# Fitting a nanobody to a Deinococcus outer membrane barrel

How can a binder grip a surface that is partly oily and partly polar? That was the problem posed by the target, an outer membrane protein beta-barrel domain-containing protein from Deinococcus. Its strands displayed aromatic and aliphatic side chains, while the adjoining loops carried serine, threonine, asparagine and glutamate.

Target sequence: MMNFLRNAALTALLAAGTSAGAASYIGLYSPLIGVQYQQDLDPQSALRFGAGLPLGSVGGESSSFLLSGDAAYLYRLTAGTSSYVPYLGAGLGLTAFTGTNTTLIFNAGVLLGLEYHFTDRLNTAYEFGFGPAWSPESPTVLFAPSFRVGLNYRL

Starting nanobody: QVQLQESGGGLVQAGGSLRVSCAASGRTGIILNTAWFRQAPGKEREFLAAMDGGGGTNYGDSVRGRFTISRDYAKNSVDLQLDGLRPEDTAVYYCAAHVLEADDGWLGLKEYWGQGTQVTVSS

Predicted complex (target, then binder):
Amino acid sequence: MMNFLRNAALTALLAAGTSAGAASYIGLYSPLIGVQYQQDLDPQSALRFGAGLPLGSVGGESSSFLLSGDAAYLYRLTAGTSSYVPYLGAGLGLTAFTGTNTTLIFNAGVLLGLEYHFTDRLNTAYEFGFGPAWSPESPTVLFAPSFRVGLNYRL
Amino acid sequence: QVQLQESGGGLVQAGGSLRVSCAASGRTGIILNTAWFRQAPGKEREFLAAMDGGGGTNYGDSVRGRFTISRDYAKNSVDLQLDGLRPEDTAVYYCAAHVLEADDGWLGLKEYWGQGTQVTVSS
């Protein structure tokens, strides 16, 4: 389904419209190779949106593809001037396994992370999360930790 | 973590039918798809049919219209109905699955294969 790109664009427009004057960031993240957009709502709160592809699963299975998208609410635990800013958050994600037909995997979790600000315009974030992953077509729910390293540039 | 077991093979006369089943057991994991293959002596393994988690199906050209893949929720299996069997359908039939698992602290995609079940079609 191609609505992911439209929904991401609509979400970014809504975030921009609700946050005039607050900082906006564009960035990259790993271990999925992806792009992310972060919109501060105030000095402590932000919304973040990402889209990515799985990295390096080249193991001879040529018919399948994971495409991921996510959204998170982030809350910084300090508003001071430190280069290190710890934060908490909650996120939701959707991953599409695109073989013969599309299989959808949803995930949710709580997040704990640390922003490191190199400059007023450039930061990196190290993030861990934990929560369920599931598919509507399966009774199984998986619980797993996650990690994310992001690099953000303020627009 | 996931174990796949085929069953339902055997000897059948040409023109007959047979149903092979692929039962998944073990704990953990979301099965993303299940596929059936076969391998006859001296030949390469051939794709027959696949079913993904959303119920979508795909068939190999040589068996389209004769074989039907389906899910049996009561047995927790993915079955392949073999109709109109011919002597050239004689082979070992294998199932395989891709499974999303929580392994070593990260979600991973793994591929599992069953041991195979023999189907023999006599003329």

Every structure and outcome here came from computation, and none from experiment. Residues are numbered sequentially along each chain, without an antibody scheme. Each trial made its mutations in the nanobody, starting from the best design so far.

## D52Y/E111K

D52, in CDR2, lay against target N101 and hydrogen-bonded to its backbone, while E111, in CDR3, grazed target E61. The modelled interface improved greatly, and both mutations were kept.

Y52 reached target F97, N101 and T102, whereas K111 found no steady partner. Binder T57 gained a backbone hydrogen bond to target N101, and binder W106 met target P145. A ring bridging strand and loop was a plausible benefit, though the charge reversal may also have contributed.

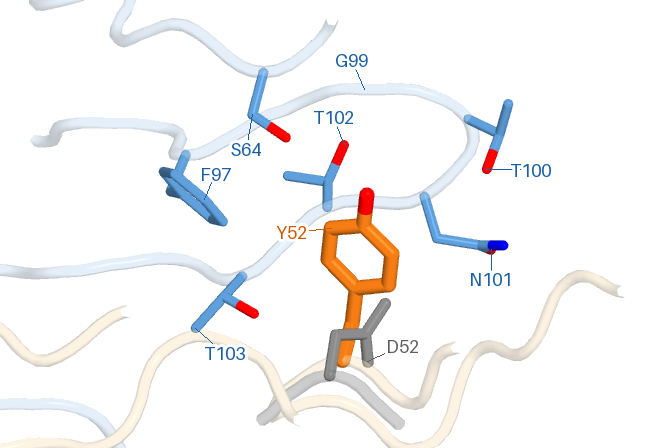
D52Y is shown with the old side chain gray, the new one orange, and target residues including F97, N101 and T102 blue. Here and below, any dashes link polar atoms that lie close in one sampled model; the text follows the consensus of the predictions, so the two can differ.

## L109I

L109, in CDR3, rested on target F97. Isoleucine here was expected to help, and it was carried forward.

I109 touched both target L66 and F97, and binder W106 picked up target S146. Moving the branch closer to the backbone probably fitted this hydrophobic patch more snugly.

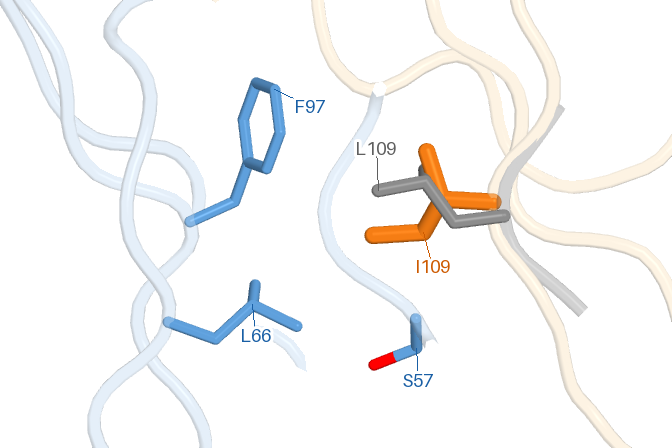
L109I appears beside target S57, L66 and F97.

## Y52F/H98D

Y52 now covered target F97, G99, N101 and T102, and H98, in CDR3, also leaned on target F97. With this pair, the modelled interface deteriorated sharply.

F52 retained only target F97 and N101, and D98 merely brushed target G60 and F97. Losing the hydroxyl may have loosened the loop contact, and a carboxylate likely made a poor neighbour for an aromatic ring.

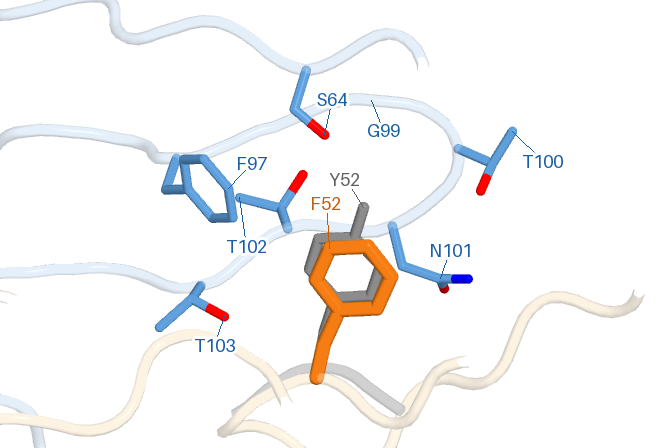
Y52F is drawn with target F97 and the stretch from G99 to T103.

## I30R/G56N

I30, in CDR1, nestled among target W134, S138, T140 and L142, while G56, in CDR2, skimmed target N101. These mutations were expected to hurt badly.

The variant could not be placed reliably, so its contacts offered no explanation. Forcing a long, charged side chain into a partly hydrophobic niche was one possible cause.

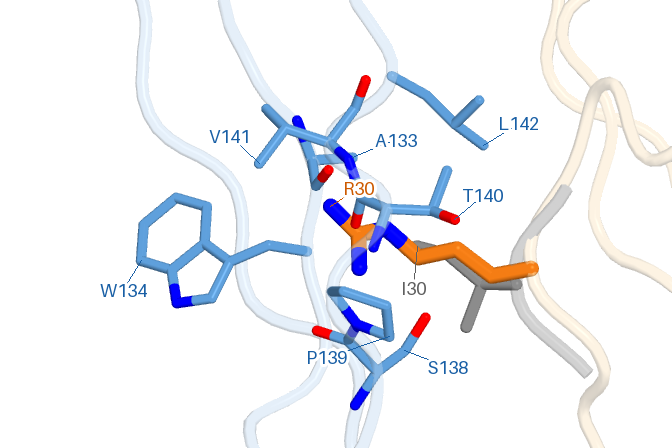
I30R, laid onto the earlier design's pose, is shown near target W134, S138, T140 and L142.

## T28I/G53Y

T28, in CDR1, lightly touched target T140, and G53, in CDR2, made a backbone hydrogen bond to target T103. A large deterioration of the modelled interface followed.

No dependable binding arrangement emerged. A bulky ring may have disturbed the close approach that glycine allowed, although its effect was not isolated.

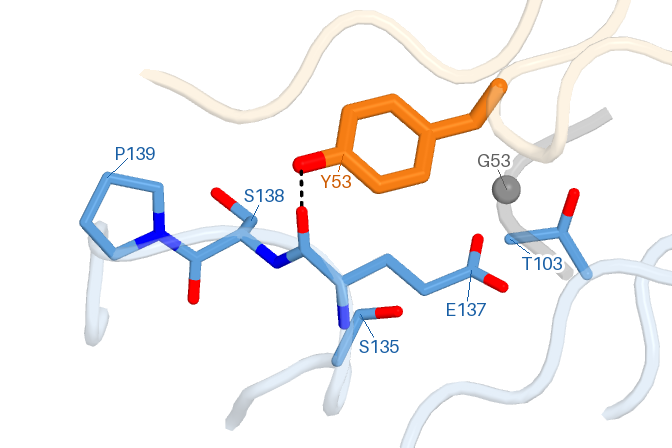
G53Y appears with target T103, S135, E137 and S138.

## H98R/K111Y

H98 sat against target F97, and K111 just reached target E61. Replacing both was expected to hurt considerably.

R98 lay on target V58 instead, and Y111 only grazed target G59. The cost plausibly came from uncovering the phenylalanine, removing a positive charge near the glutamate, or both.

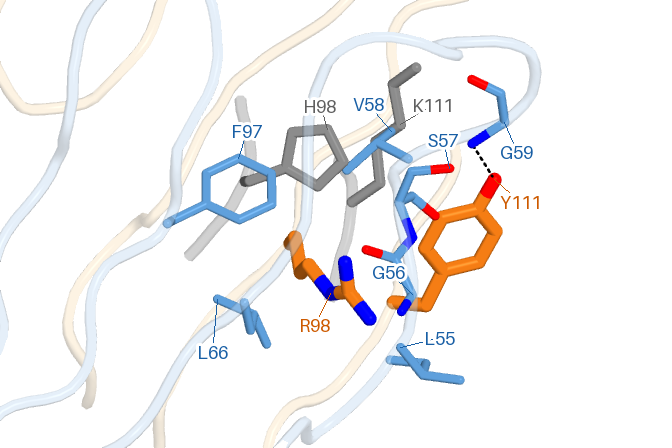
H98R/K111Y is shown among target V58, G59, L66 and F97.

## I30H/H98L

I30 occupied its niche by target W134 and L142, while H98 bordered target F97. The modelled interface deteriorated severely.

The nanobody's placement was too uncertain to interpret. Both positions had featured in earlier setbacks, suggesting that the original side chains suited them, but neither was ever changed alone.

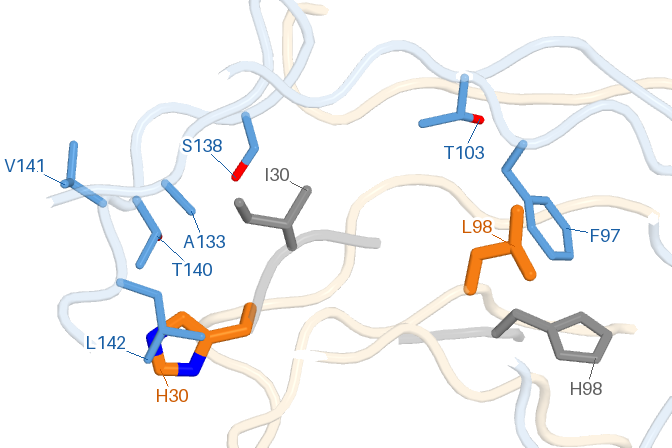
I30H/H98L is drawn with target F97, S138, T140 and L142.

## G29V/N58D

G29, in CDR1, formed a backbone hydrogen bond to target T140, and N58, in CDR2, lay against target T100. Together, the mutations were expected to hurt a great deal.

V29 lost that bond, and D58 had no lasting contact. Binder L32 gained target T103, but binder Y52 left target F97 and T102, and binder T57 lost its bond to target N101. This suggested that CDR2 had shifted.

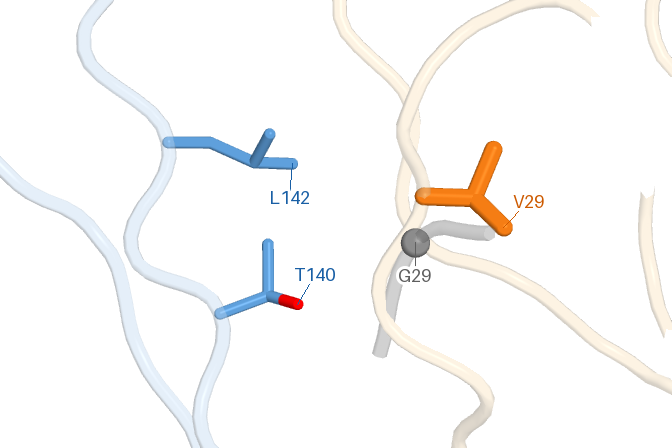
G29V appears next to target T140 and L142.

## Y52I/G105L

Y52 spanned target F97 and the neighbouring loop, while G105, in CDR3, skirted target A144 and P145. Here the modelled interface deteriorated markedly.

I52 held only target N101, and L105 hardly reached target P145. The backbone hydrogen bonds from binder G53 and T57 vanished, as did contact between binder N33 and target F97. Isoleucine was perhaps too short to replace the ring.

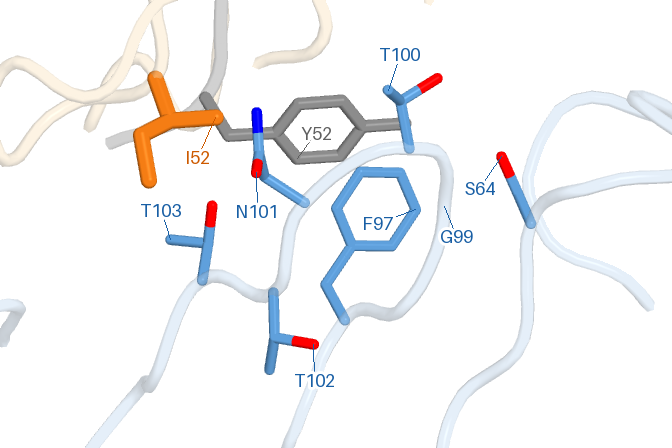
Y52I is shown with target F97, N101, T102 and T103.

## N33R/A102L

N33, in CDR1, touched target F97, and A102, in CDR3, made glancing contact with target L142 and F143. The modelled interface improved, so both mutations joined D52Y/E111K and L109I in the best design so far.

R33 stayed on target F97 while adding a salt bridge to target E61 and a hydrogen bond to target S64. L102 settled on target A144. Arginine seemed to suit this boundary between oily and polar surface, though leucine's added packing could share the credit.

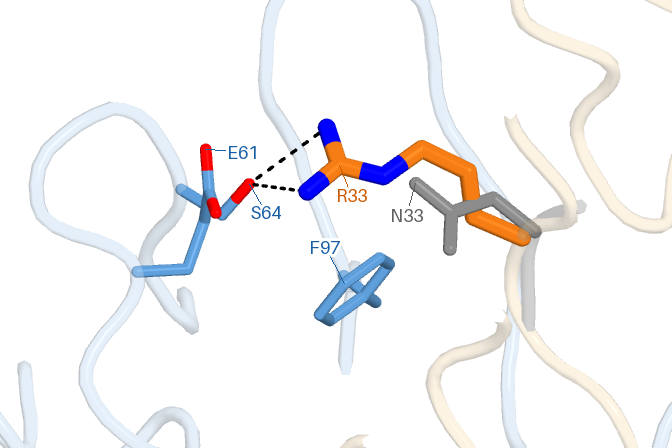
N33R is drawn beside target E61, S64 and F97.

## L32S/I109N

L32, in CDR1, covered target F97 and I105 and made a backbone hydrogen bond to target T103. I109 lay over target L66 and F97. The substitutions were expected to hurt severely.

No trustworthy placement was found. Two polar side chains probably could not replace the hydrophobic cover around target F97.

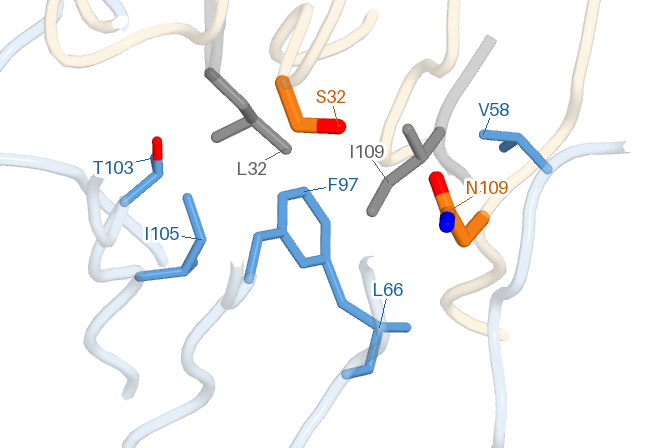
L32S/I109N appears with target L66, F97, T103 and I105.

## G29N

G29 still held target T140 through a backbone hydrogen bond. Asparagine left the modelled interface essentially unchanged and was not adopted.

N29 only brushed target T140, and binder N58 left target T100. In possible compensation, binder T28 met target L142 and binder Y52 hydrogen-bonded to target T100. Losing glycine's bond therefore seemed insufficient to explain G29V/N58D.

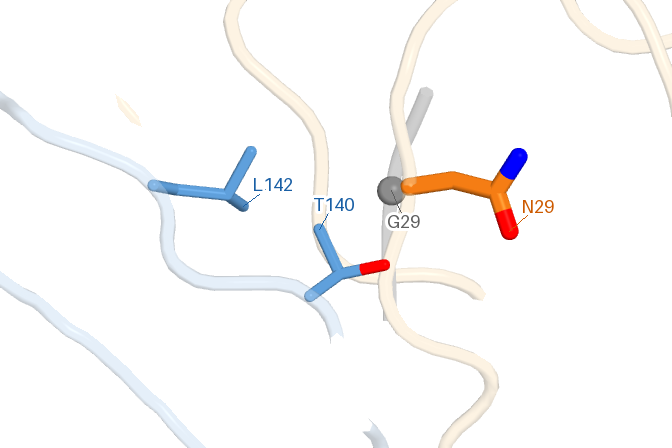
G29N is shown alongside target T140 and L142.

## Y52H/E101Q

Y52 touched target F97, N101 and T102 and by now hydrogen-bonded to the backbone of target T100. E101, in CDR3, grazed target L142. The modelled interface deteriorated.

H52 kept target N101 and T102, bonding to the former's backbone, but lost target F97. Q101 remained peripheral. The smaller ring apparently served the loop without reaching the strand.

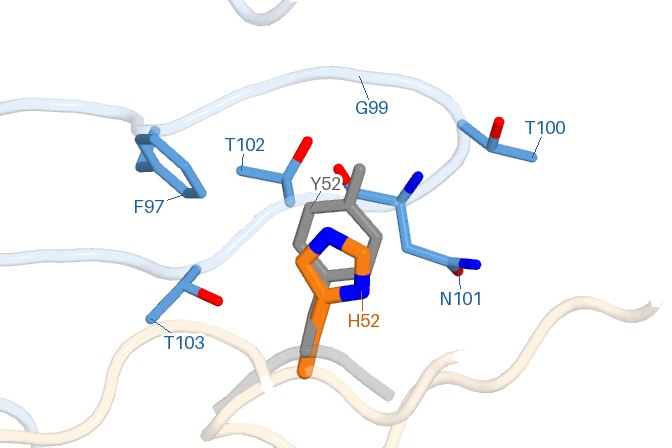
Y52H appears near target F97, T100, N101 and T102.

## Y52K

Y52, linking target F97 to the loop around N101, was next changed alone. Lysine was expected to hurt.

K52 touched target N101, bonded to the backbone of target T102 and formed a salt bridge with target E137. Other contacts appeared nearby, yet this position lost target F97, and binder G53 and T57 lost their backbone hydrogen bonds. The gains apparently did not repay those losses.

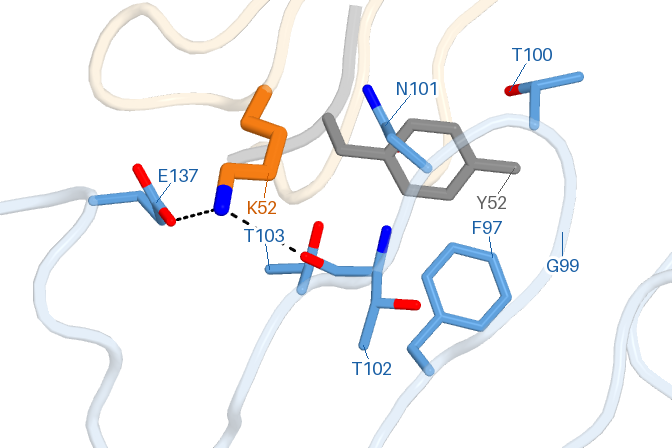
Y52K is drawn with target F97, N101, T102 and E137.

## G53K

G53 made its backbone hydrogen bond to target T103. With this single mutation, the modelled interface deteriorated steeply.

K53 lay along target T103, S135 and S138 and bonded to the backbone of target P136. However, the original bond disappeared, binder Y52 lost its bond to target T100, and binder I30 traded target S138 for S135. As with tyrosine here, added bulk probably disrupted a close backbone fit.

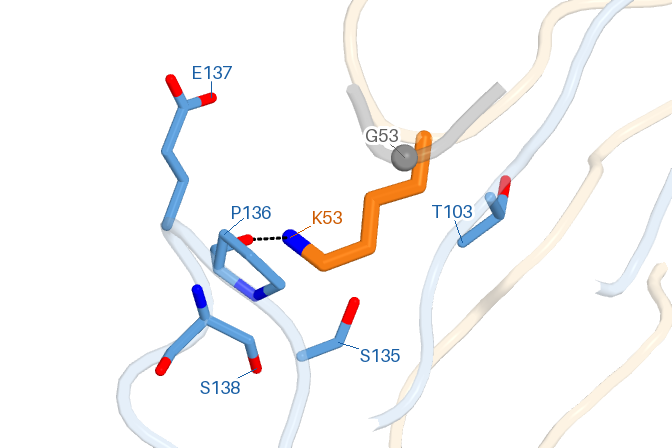
G53K is shown among target T103, S135, P136 and S138.

## N58E/E101G

N58 rested on target T100, while E101 scarcely met target L142. The pair was expected neither to help nor to hurt appreciably, and it was left out.

E58 added a hydrogen bond to target T100, G101 stayed marginal, and binder L102 lost target A144. These changes may have cancelled, or simply mattered little.

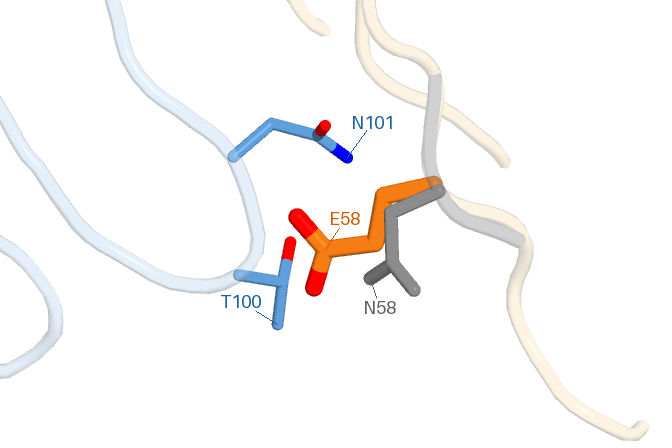
N58E appears beside target T100 and N101.

## N33R/D52Y/A102L/L109I/E111K

The overall best design carried these five mutations. Its modelled interface had improved greatly over the start and was predicted with confidence.

Final sequence: QVQLQESGGGLVQAGGSLRVSCAASGRTGIILRTAWFRQAPGKEREFLAAMYGGGGTNYGDSVRGRFTISRDYAKNSVDLQLDGLRPEDTAVYYCAAHVLELDDGWLGIKKYWGQGTQVTVSS

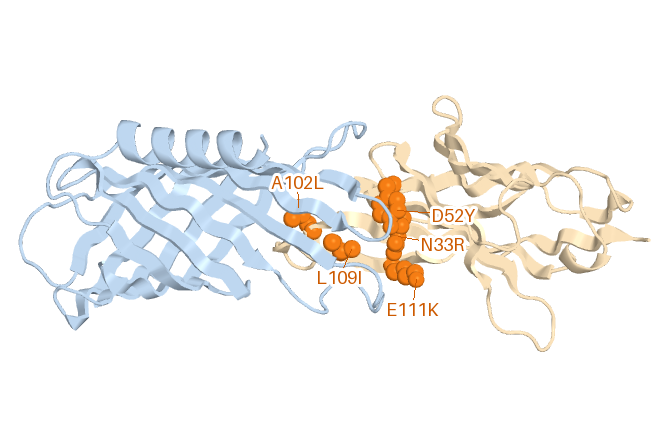
The whole complex is shown with the target pale blue, the binder pale orange, and the side chains of N33R/D52Y/A102L/L109I/E111K as orange spheres.

What did this target want from a binder? The predictions favored hydrophobic cover over its strands. Binder L32 and I109 flanked target F97, with binder H98 alongside, and binder I30 lay by target W134 and L142. Binder L100, L102, W106 and L107 extended that cover across target I105, L142 and A144 to F147.

At the polar edges, the predictions favored side chains combining packing with hydrogen bonding: tyrosine at binder position 52 and arginine at 33. Positive charge suited target E61, which ended in salt bridges with binder R33 and K111. Binder G53 and T57 supplied backbone hydrogen bonds to target T103 and N101, while binder positions 29, 58 and 101 tolerated some substitutions.

The predictions argued against bulk at binder position 53 and against replacing Y52. Less certainly, because those mutations came in pairs, they disfavored replacing H98 or putting polar side chains at binder positions 30, 32 and 109.